Substitutions in an antibody Fv directed at acyl-coenzyme A thioesterase 13

The target is acyl-coenzyme A thioesterase 13 from Botryosphaeriales.

Target sequence: MSEPIKTRGSKYIKYVLENQSYKRFDATAIRQCELLDAQARAPKAADRTLPLATTAWKVFVPEELTNAGGALHGGAVATLFDMLTSFTISCAEDVEGTGWEVNNVSRTLNCSYLKPIMQGEYMRVECEVTALGKRNGLCRGVMRKWNKEREDGAGGDVCYTCEHGKVNTGIAASKL

Starting Fv, numbered sequentially along each chain: VH: EVKLHQSGAELVNPGASVKISCKAPGYKTTAYKMEWVKQRPGHGLEWIGEIDRLLGMINYNEKFKDKATFTADTSSNTAYMQLSSLTSDDSAVYYCAKLRSDYWGQGTTVTVSS VL: DIELTQSPSSMYASLGERVTITCKASQDISNYLNWFQQKPGKSPKTLIYHDKYLEDGVPSRFSGSGSGQDYSLIISSLEFEDMGIYYCLQSNLFPSTFGGGTKLELK

Co-folded model of the target and the binder:
Amino acid sequence: MSEPIKTRGSKYIKYVLENQSYKRFDATAIRQCELLDAQARAPKAADRTLPLATTAWKVFVPEELTNAGGALHGGAVATLFDMLTSFTISCAEDVEGTGWEVNNVSRTLNCSYLKPIMQGEYMRVECEVTALGKRNGLCRGVMRKWNKEREDGAGGDVCYTCEHGKVNTGIAASKL
Amino acid sequence: EVKLHQSGAELVNPGASVKISCKAPGYKTTAYKMEWVKQRPGHGLEWIGEIDRLLGMINYNEKFKDKATFTADTSSNTAYMQLSSLTSDDSAVYYCAKLRSDYWGQGTTVTVSS
Amino acid sequence: DIELTQSPSSMYASLGERVTITCKASQDISNYLNWFQQKPGKSPKTLIYHDKYLEDGVPSRFSGSGSGQDYSLIISSLEFEDMGIYYCLQSNLFPSTFGGGTKLELK
Repeated sequence: MSEPIKTRGSKYIKYVLENQSYKRFDATAIRQCELLDAQARAPKAADRTLPLATTAWKVFVPEELTNAGGALHGGAVATLFDMLTSFTISCAEDVEGTGWEVNNVSRTLNCSYLKPIMQGEYMRVECEVTALGKRNGLCRGVMRKWNKEREDGAGGDVCYTCEHGKVNTGIAASKL
Repeated sequence: EVKLHQSGAELVNPGASVKISCKAPGYKTTAYKMEWVKQRPGHGLEWIGEIDRLLGMINYNEKFKDKATFTADTSSNTAYMQLSSLTSDDSAVYYCAKLRSDYWGQGTTVTVSS
Repeated sequence: DIELTQSPSSMYASLGERVTITCKASQDISNYLNWFQQKPGKSPKTLIYHDKYLEDGVPSRFSGSGSGQDYSLIISSLEFEDMGIYYCLQSNLFPSTFGGGTKLELK
């Protein structure tokens, strides 16, 4: 099979997107998200500077996610980063059976708010898993203005960034 | 302006099958995700369903689940819809589209002879 | 399935006239509604997405409004190129469904 996208995270995303009765805290936010790309670093890749996994997303900013001034709410930024960088962990190779795939929580979520993205605009969200140890992991995220000159929206101005510290709370699981 | 290119018109016999292609230009538009729409005079537009190869999702409108089959070939950047067991009710113009991005094919007319 | 009822099914209007086309959903669709224009022999073209946001290149005389079950497409001052058929589409609840269309003709 050439070029399979590692997509265990996609099963979770599919479940959330297809579940019309989904009403959790992040429901409005996740409904705005479209997965554009997902990649995983091969387990024995020679270039260890590559992230363990990456995702790219197209995200719409509706009125419901904005502050009174019509800009994407800082809390919505944090919610999207939390959710999308965490989903990206599930895309990494060799996470099945480690606990990372189902049981993890945030230790830190540090967001920088550089430029506003306004109601009615799209943004490109780029997420990566930078490192996963046994207990601790690091994810990073960037939200860019959507670049209308490209179908994938790439290359727009950076508007928001995050570093997301994660903790594996899982118990070593049975092998499949 | 047409951003997706569909295969040409089809004149087919009842009971036959037809496979409509929808080619995206590649570096600007991909066939990983595609929706399909039927337009028949007097019936307006009907959403047939969607395929998303990145998420591994294929969703058919229940009305069309036994009629349409979606596939996509990422190497040729082409999506396909096969229509089976054709009847006169299947005579229509069929579009591929990316409705959230305003990308539409030019339409493929299928005529089922009676 | 969500039923979208467009009104009117057809109409005549004069140049410069304000035109309103309505789309009523059988359930709340939470502004997940698009408007399309289709000219004879052409593919549909998106005018408005998510109820009120204009697609790039769409003239500012077009606007959308609404909430819940009730939505409208408004053309503030009709021009020659606005003739055609207009459709609404909801994508809030599976399966996505279109309205029956509104044919707009010049008087």

All structures and binding outcomes described here are computed predictions, and none comes from an assay.

(1) The first mutant substitutes N to A at heavy-chain position 59, in CDR-H2, where the asparagine only grazes target E18. When this substitution is modelled, the complex is greatly destabilized relative to the starting design, which remains the incumbent, or best design so far. No reliable binding pose emerges. So faint a contact does not explain so large a loss, although the asparagine may help to shape its loop.

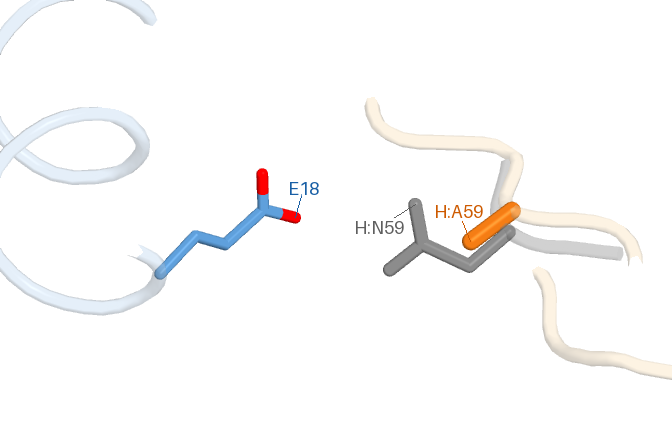
N to A at heavy-chain position 59 beside target E18, with the old side chain in gray, the new one in orange and target residues in blue. The close-ups each come from a single predicted structure, whose polar contacts are dashed; a bond that most other predictions lack is treated as absent in the text.

(2) This mutant substitutes K to N at light-chain position 52, a CDR-L2 lysine that forms a salt bridge with target E63. Against the target, it is predicted to perform far worse than the incumbent. The Fv can no longer be placed with confidence. Asparagine is shorter and uncharged, which suggests that the charge pair helps to hold this loop on the target.

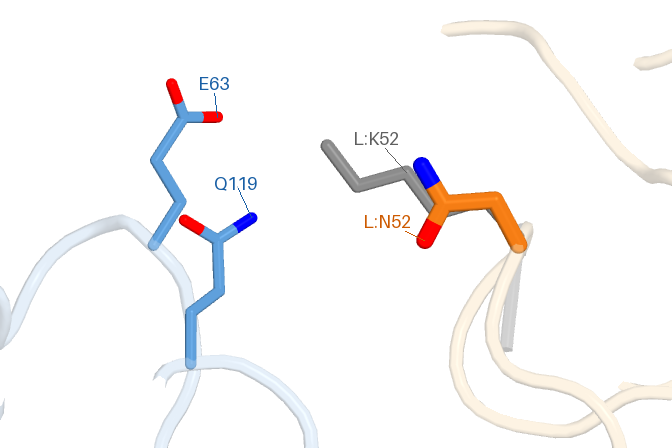
K to N at light-chain position 52, with target E63 and Q119.

(3) The substitution is L to R at heavy-chain position 55, in CDR-H2, where leucine rests against target S10, I13 and L35. Relative to the incumbent, predicted binding deteriorates sharply. No dependable pose is found, probably because a long, charged side chain is costly to bury in this largely nonpolar patch.

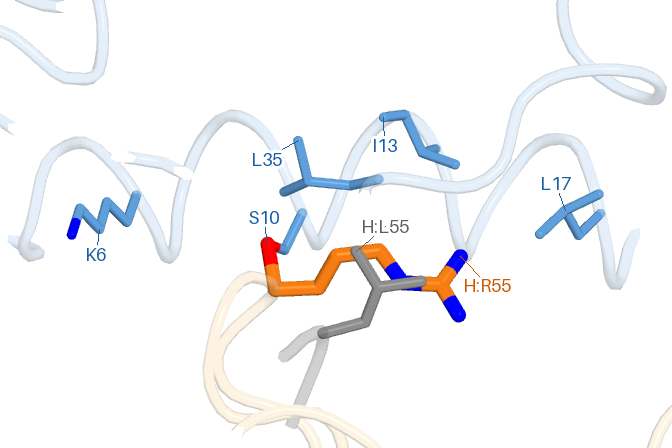
L to R at heavy-chain position 55, with target K6, S10, I13, L17 and L35.

(4) Two heavy-chain substitutions come together: L to Y at position 54, in CDR-H2, and R to L at position 100, in CDR-H3. The original leucine lies against target L36, and the arginine forms a salt bridge with target E34. After both changes, the binder is expected to show a large loss in affinity relative to the incumbent. Its placement becomes uncertain. Crowding by the aromatic ring and removal of the charge pair are both plausible causes, and this mutant cannot separate them.

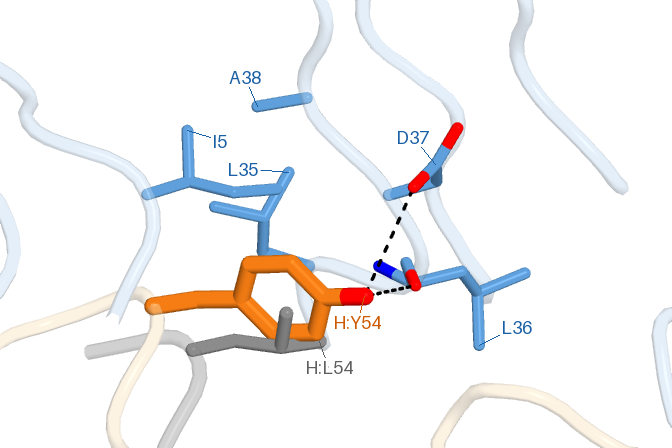
L to Y at heavy-chain position 54, with target I5, L35, L36, D37 and A38.

(5) This mutant substitutes G to E at heavy-chain position 56, in CDR-H2, where the glycine backbone hydrogen-bonds to target K14. With glutamate, predicted binding improves, and the mutant becomes the incumbent. The backbone bond persists while the pose shifts. Heavy-chain L55 now meets target F87, heavy-chain M57 meets target L17, and the backbone of heavy-chain R100 bonds to target Y122, although heavy-chain K33 loses its salt bridge to target E34. The glutamate forms no salt bridge of its own, so the benefit seems to come from reseating the Fv.

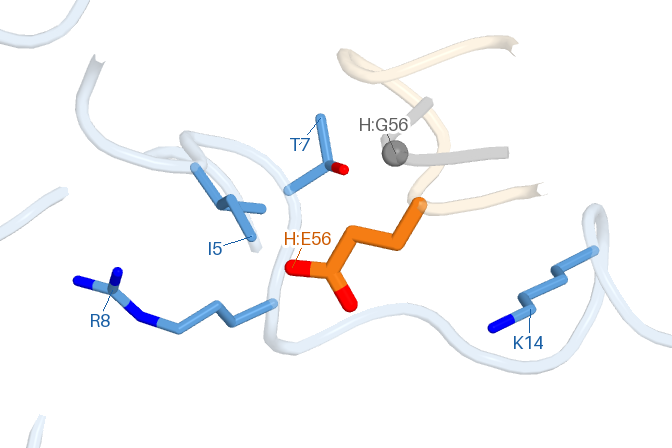
G to E at heavy-chain position 56, with target I5, T7, R8 and K14.

(6) Two light-chain substitutions are combined: S to Y at position 30, in CDR-L1, and S to R at position 96, in CDR-L3. The first serine brushes target E64, and the second has no lasting target contact. The computed verdict is that the pair stabilizes binding, and both are carried forward in the new incumbent. The tyrosine only skims target K23 and E64, and the arginine finds no steady partner, but heavy-chain K98 gains a salt bridge to target E34. The effect may be indirect and cannot be assigned to either substitution alone.

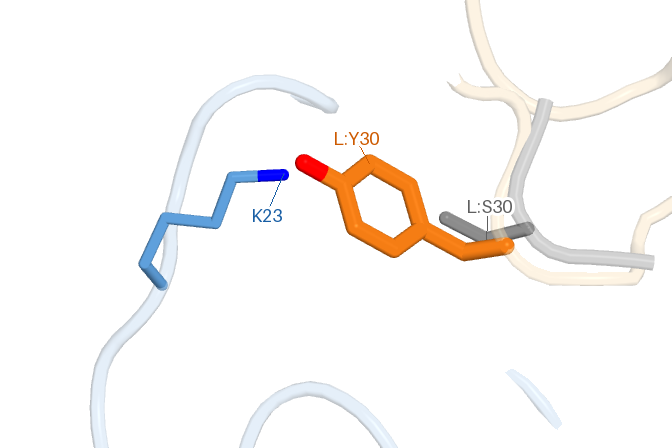
S to Y at light-chain position 30, with target K23.

(7) This mutant pairs N to E at light-chain position 31, in CDR-L1, with Y to T at light-chain position 53, in CDR-L2. The asparagine lightly touches target E64, while the tyrosine lies against target F60, Q119 and G120 and hydrogen-bonds to the backbone of target E63. When the pair is modelled, the complex is strongly destabilized compared with the incumbent. The glutamate sits near the like charge of target E64, and the threonine scarcely reaches target G120. The pose shifts, and contacts elsewhere are lost, including the bridge from heavy-chain K98 to target E34. Repulsion and lost aromatic packing may both contribute.

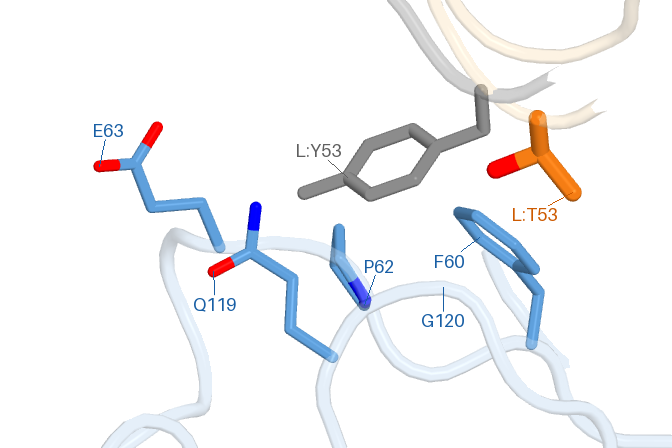
Y to T at light-chain position 53, with target F60, P62, E63, Q119 and G120.

(8) The substitution is Y to F at heavy-chain position 32, a CDR-H1 residue in marginal contact with target L36. Against the target, this mutant is predicted to fare much worse than the incumbent. The phenylalanine makes no steady contact, and heavy-chain K33, L55 and M57 lose their packing against target E34, F87 and L17, respectively. New heavy-chain contacts with target D37 and E151 evidently do not compensate. Since only a hydroxyl is removed, that group may help to position the heavy-chain loops.

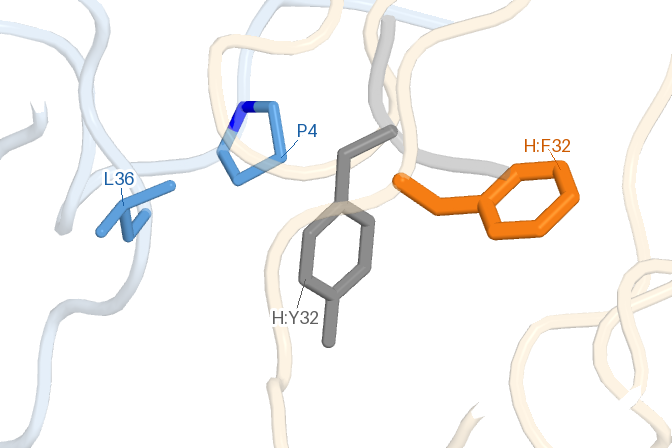
Y to F at heavy-chain position 32, with target P4 and L36.

(9) This mutant substitutes L to Q at light-chain position 93, in CDR-L3, where leucine sits against target Q20. Relative to the incumbent, predicted binding persists essentially unchanged, and the substitution is not kept. Glutamine makes only a glancing contact with target Q20, so the leucine's packing there appears to contribute little.

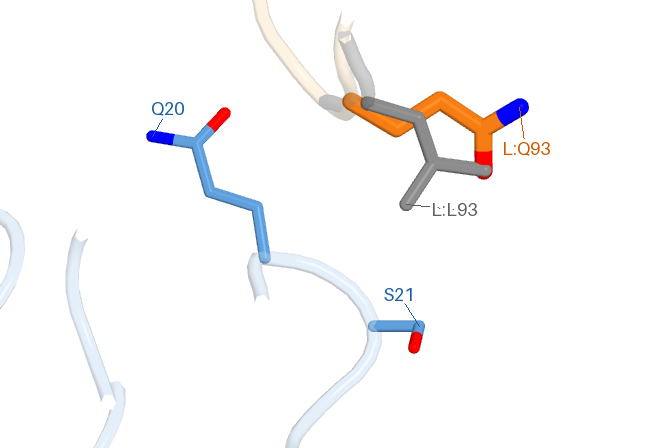
L to Q at light-chain position 93, with target Q20 and S21.

(10) The substitution is Y to R at light-chain position 30, where the tyrosine skims target K23 and E64. After this change, the binder is expected to show roughly the same affinity as the incumbent, which stays in place. The arginine approaches the like charge of target R31. Heavy-chain S101 gains a hydrogen bond to target K58, while light-chain Y53 loses its bond to the backbone of target E63. These effects may offset one another, and the position does not seem to require a ring.

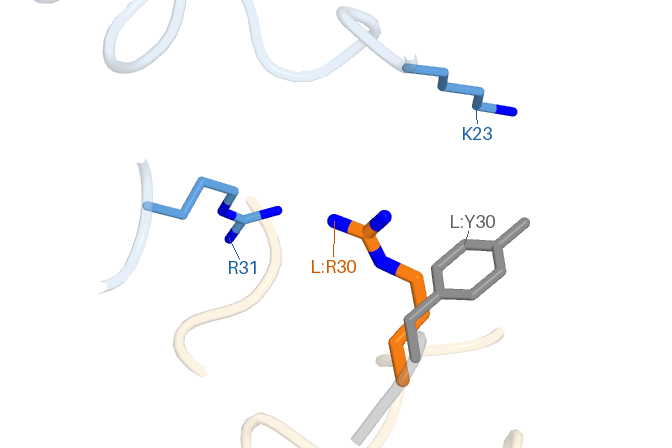
Y to R at light-chain position 30, with target K23 and R31.

(11) This mutant substitutes Y to P at heavy-chain position 27, in CDR-H1, where the ring leans on target E151. With proline, predicted binding holds steady, and the incumbent is retained. Proline has no persistent target contact, but heavy-chain T74, in the framework, comes to rest against target P4. Either the tyrosine contact is dispensable or the new one makes up for it.

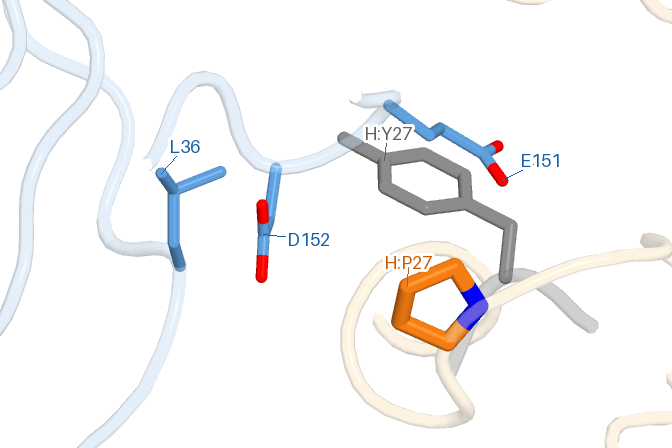
Y to P at heavy-chain position 27, with target L36, E151 and D152.

(12) Here M to I at heavy-chain position 57, in CDR-H2, accompanies L to Q at light-chain position 93. The methionine lies along the target helix bearing K14, L17 and E18, and the leucine contacts target Q20. The computed verdict is that the pair destabilizes binding relative to the incumbent. Isoleucine touches the same helical residues, glutamine again grazes target Q20, and heavy-chain T29 replaces heavy-chain Y27 against target E151. Because the glutamine was neutral alone, suspicion falls on isoleucine, whose branched shape may fit the helix less well than flexible methionine.

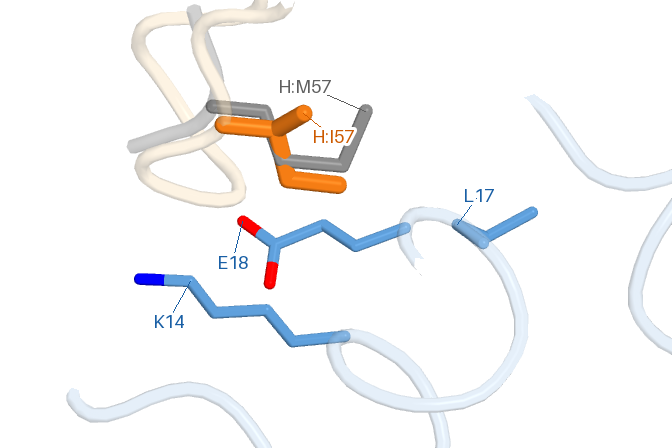
M to I at heavy-chain position 57, with target K14, L17 and E18.

(13) Two light-chain residues change: Y to Q at position 32, in CDR-L1, and F to M at position 94, in CDR-L3. The tyrosine presses against target R31 and hydrogen-bonds to target Q32, and the phenylalanine contacts target Q20. When both are modelled, the complex is less stable than that of the incumbent. The new glutamine hardly reaches target Q32 and the methionine has no steady contact, though heavy-chain Y103 gains packing against target E151. The loss of one or both aromatic faces is the likely cost.

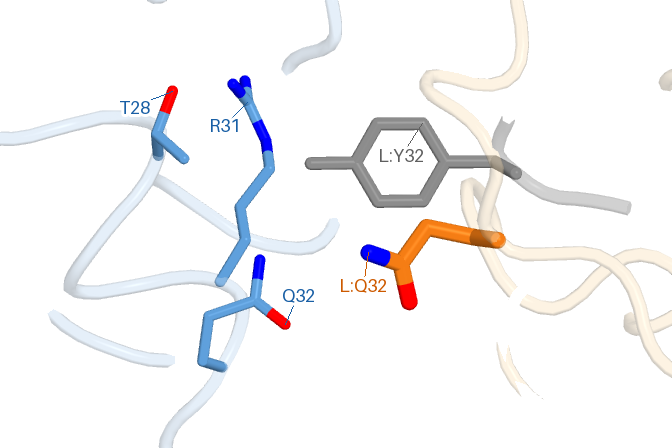
Y to Q at light-chain position 32, with target T28, R31 and Q32.

(14) The same light-chain sites now take Y to W at position 32 and F to N at position 94, replacing the tyrosine beside target R31 and Q32 and the phenylalanine beside target Q20. Against the target, this mutant is predicted to perform worse than the incumbent. Tryptophan covers target R31 and Q32 without the hydrogen bond, and asparagine only brushes target Q20. Heavy-chain R100 gains a bond to the backbone of target R31, while heavy-chain M57 leaves target K14. Both mutants at these sites remove the tyrosine hydroxyl and the phenylalanine ring, so either loss could be responsible.

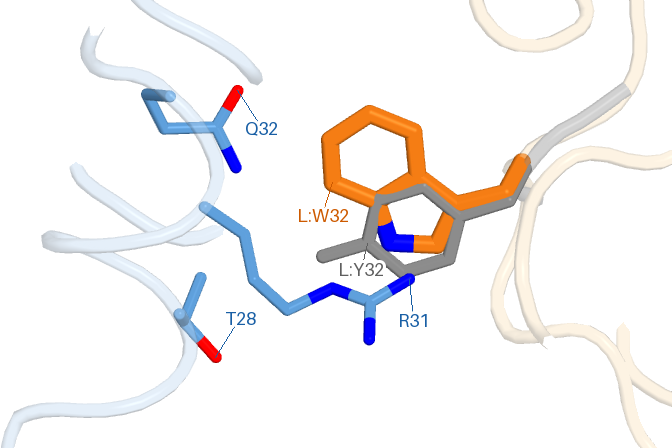
Y to W at light-chain position 32, with target T28, R31 and Q32.

(15) This mutant substitutes D to Y at light-chain position 51, a CDR-L2 aspartate with no steady target contact. Relative to the incumbent, predicted binding improves, and the substitution is kept. The tyrosine hydrogen-bonds to target E63, and light-chain N31 gains a hydrogen bond to target E64. A longer, neutral hydrogen-bond donor probably suits this acidic loop better than a negative charge does.

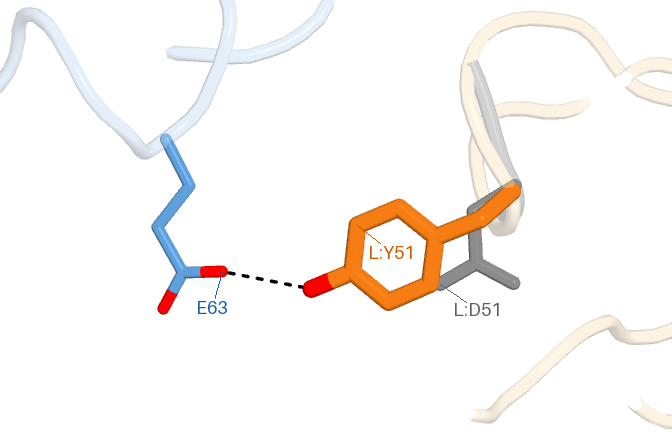
D to Y at light-chain position 51, with target E63.

The best design overall is mutant 15, which is predicted to bind far better than the starting Fv. It carries G to E at heavy-chain position 56, together with S to Y at light-chain position 30, D to Y at light-chain position 51 and S to R at light-chain position 96.

Final sequence: VH: EVKLHQSGAELVNPGASVKISCKAPGYKTTAYKMEWVKQRPGHGLEWIGEIDRLLEMINYNEKFKDKATFTADTSSNTAYMQLSSLTSDDSAVYYCAKLRSDYWGQGTTVTVSS VL: DIELTQSPSSMYASLGERVTITCKASQDIYNYLNWFQQKPGKSPKTLIYHYKYLEDGVPSRFSGSGSGQDYSLIISSLEFEDMGIYYCLQSNLFPRTFGGGTKLELK

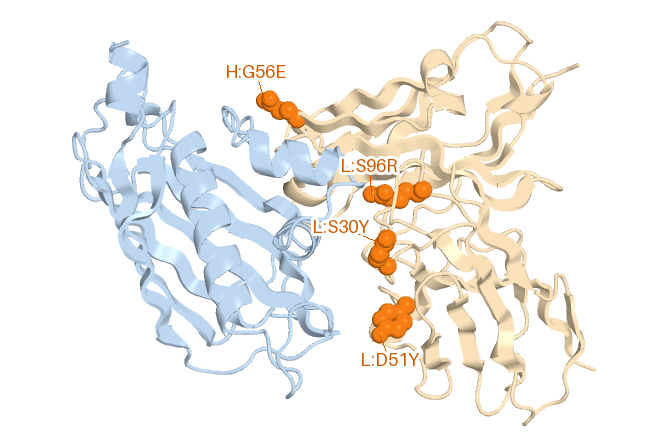
The whole final complex, with the target in pale blue, the binder in pale orange and the side chains that differ from the start as orange spheres.

The predictions favor a light chain that meets target E63 and E64 with positive charge and neutral hydrogen-bond donors, supplied here by light-chain K52, Y51 and N31. They also favor keeping the rings of light-chain Y53 against target F60, light-chain Y32 against target R31 and light-chain F94 against target Q20, although each was changed only as part of a pair. In the final model, light-chain Y30 rests on target K23, and light-chain R96 hydrogen-bonds to target Q20 despite lying near the positive charge of target R31.

On the other side of the interface, the predictions favor nonpolar side chains at heavy-chain L55, against target L35 and F87, and at heavy-chain M57, along the target helix around L17. Glutamate is preferred to glycine at heavy-chain position 56, and heavy-chain Y32 and N59 are worth preserving despite their modest contacts, as is the pair of heavy-chain L54 and R100. Light-chain positions 30 and 93 and heavy-chain position 27 each tolerate the single substitution tried there. The changes to avoid are arginine in the nonpolar patch, loss of the salt bridge to target E63 and, less certainly, isoleucine against the helix or an acidic residue facing the target's acidic loop.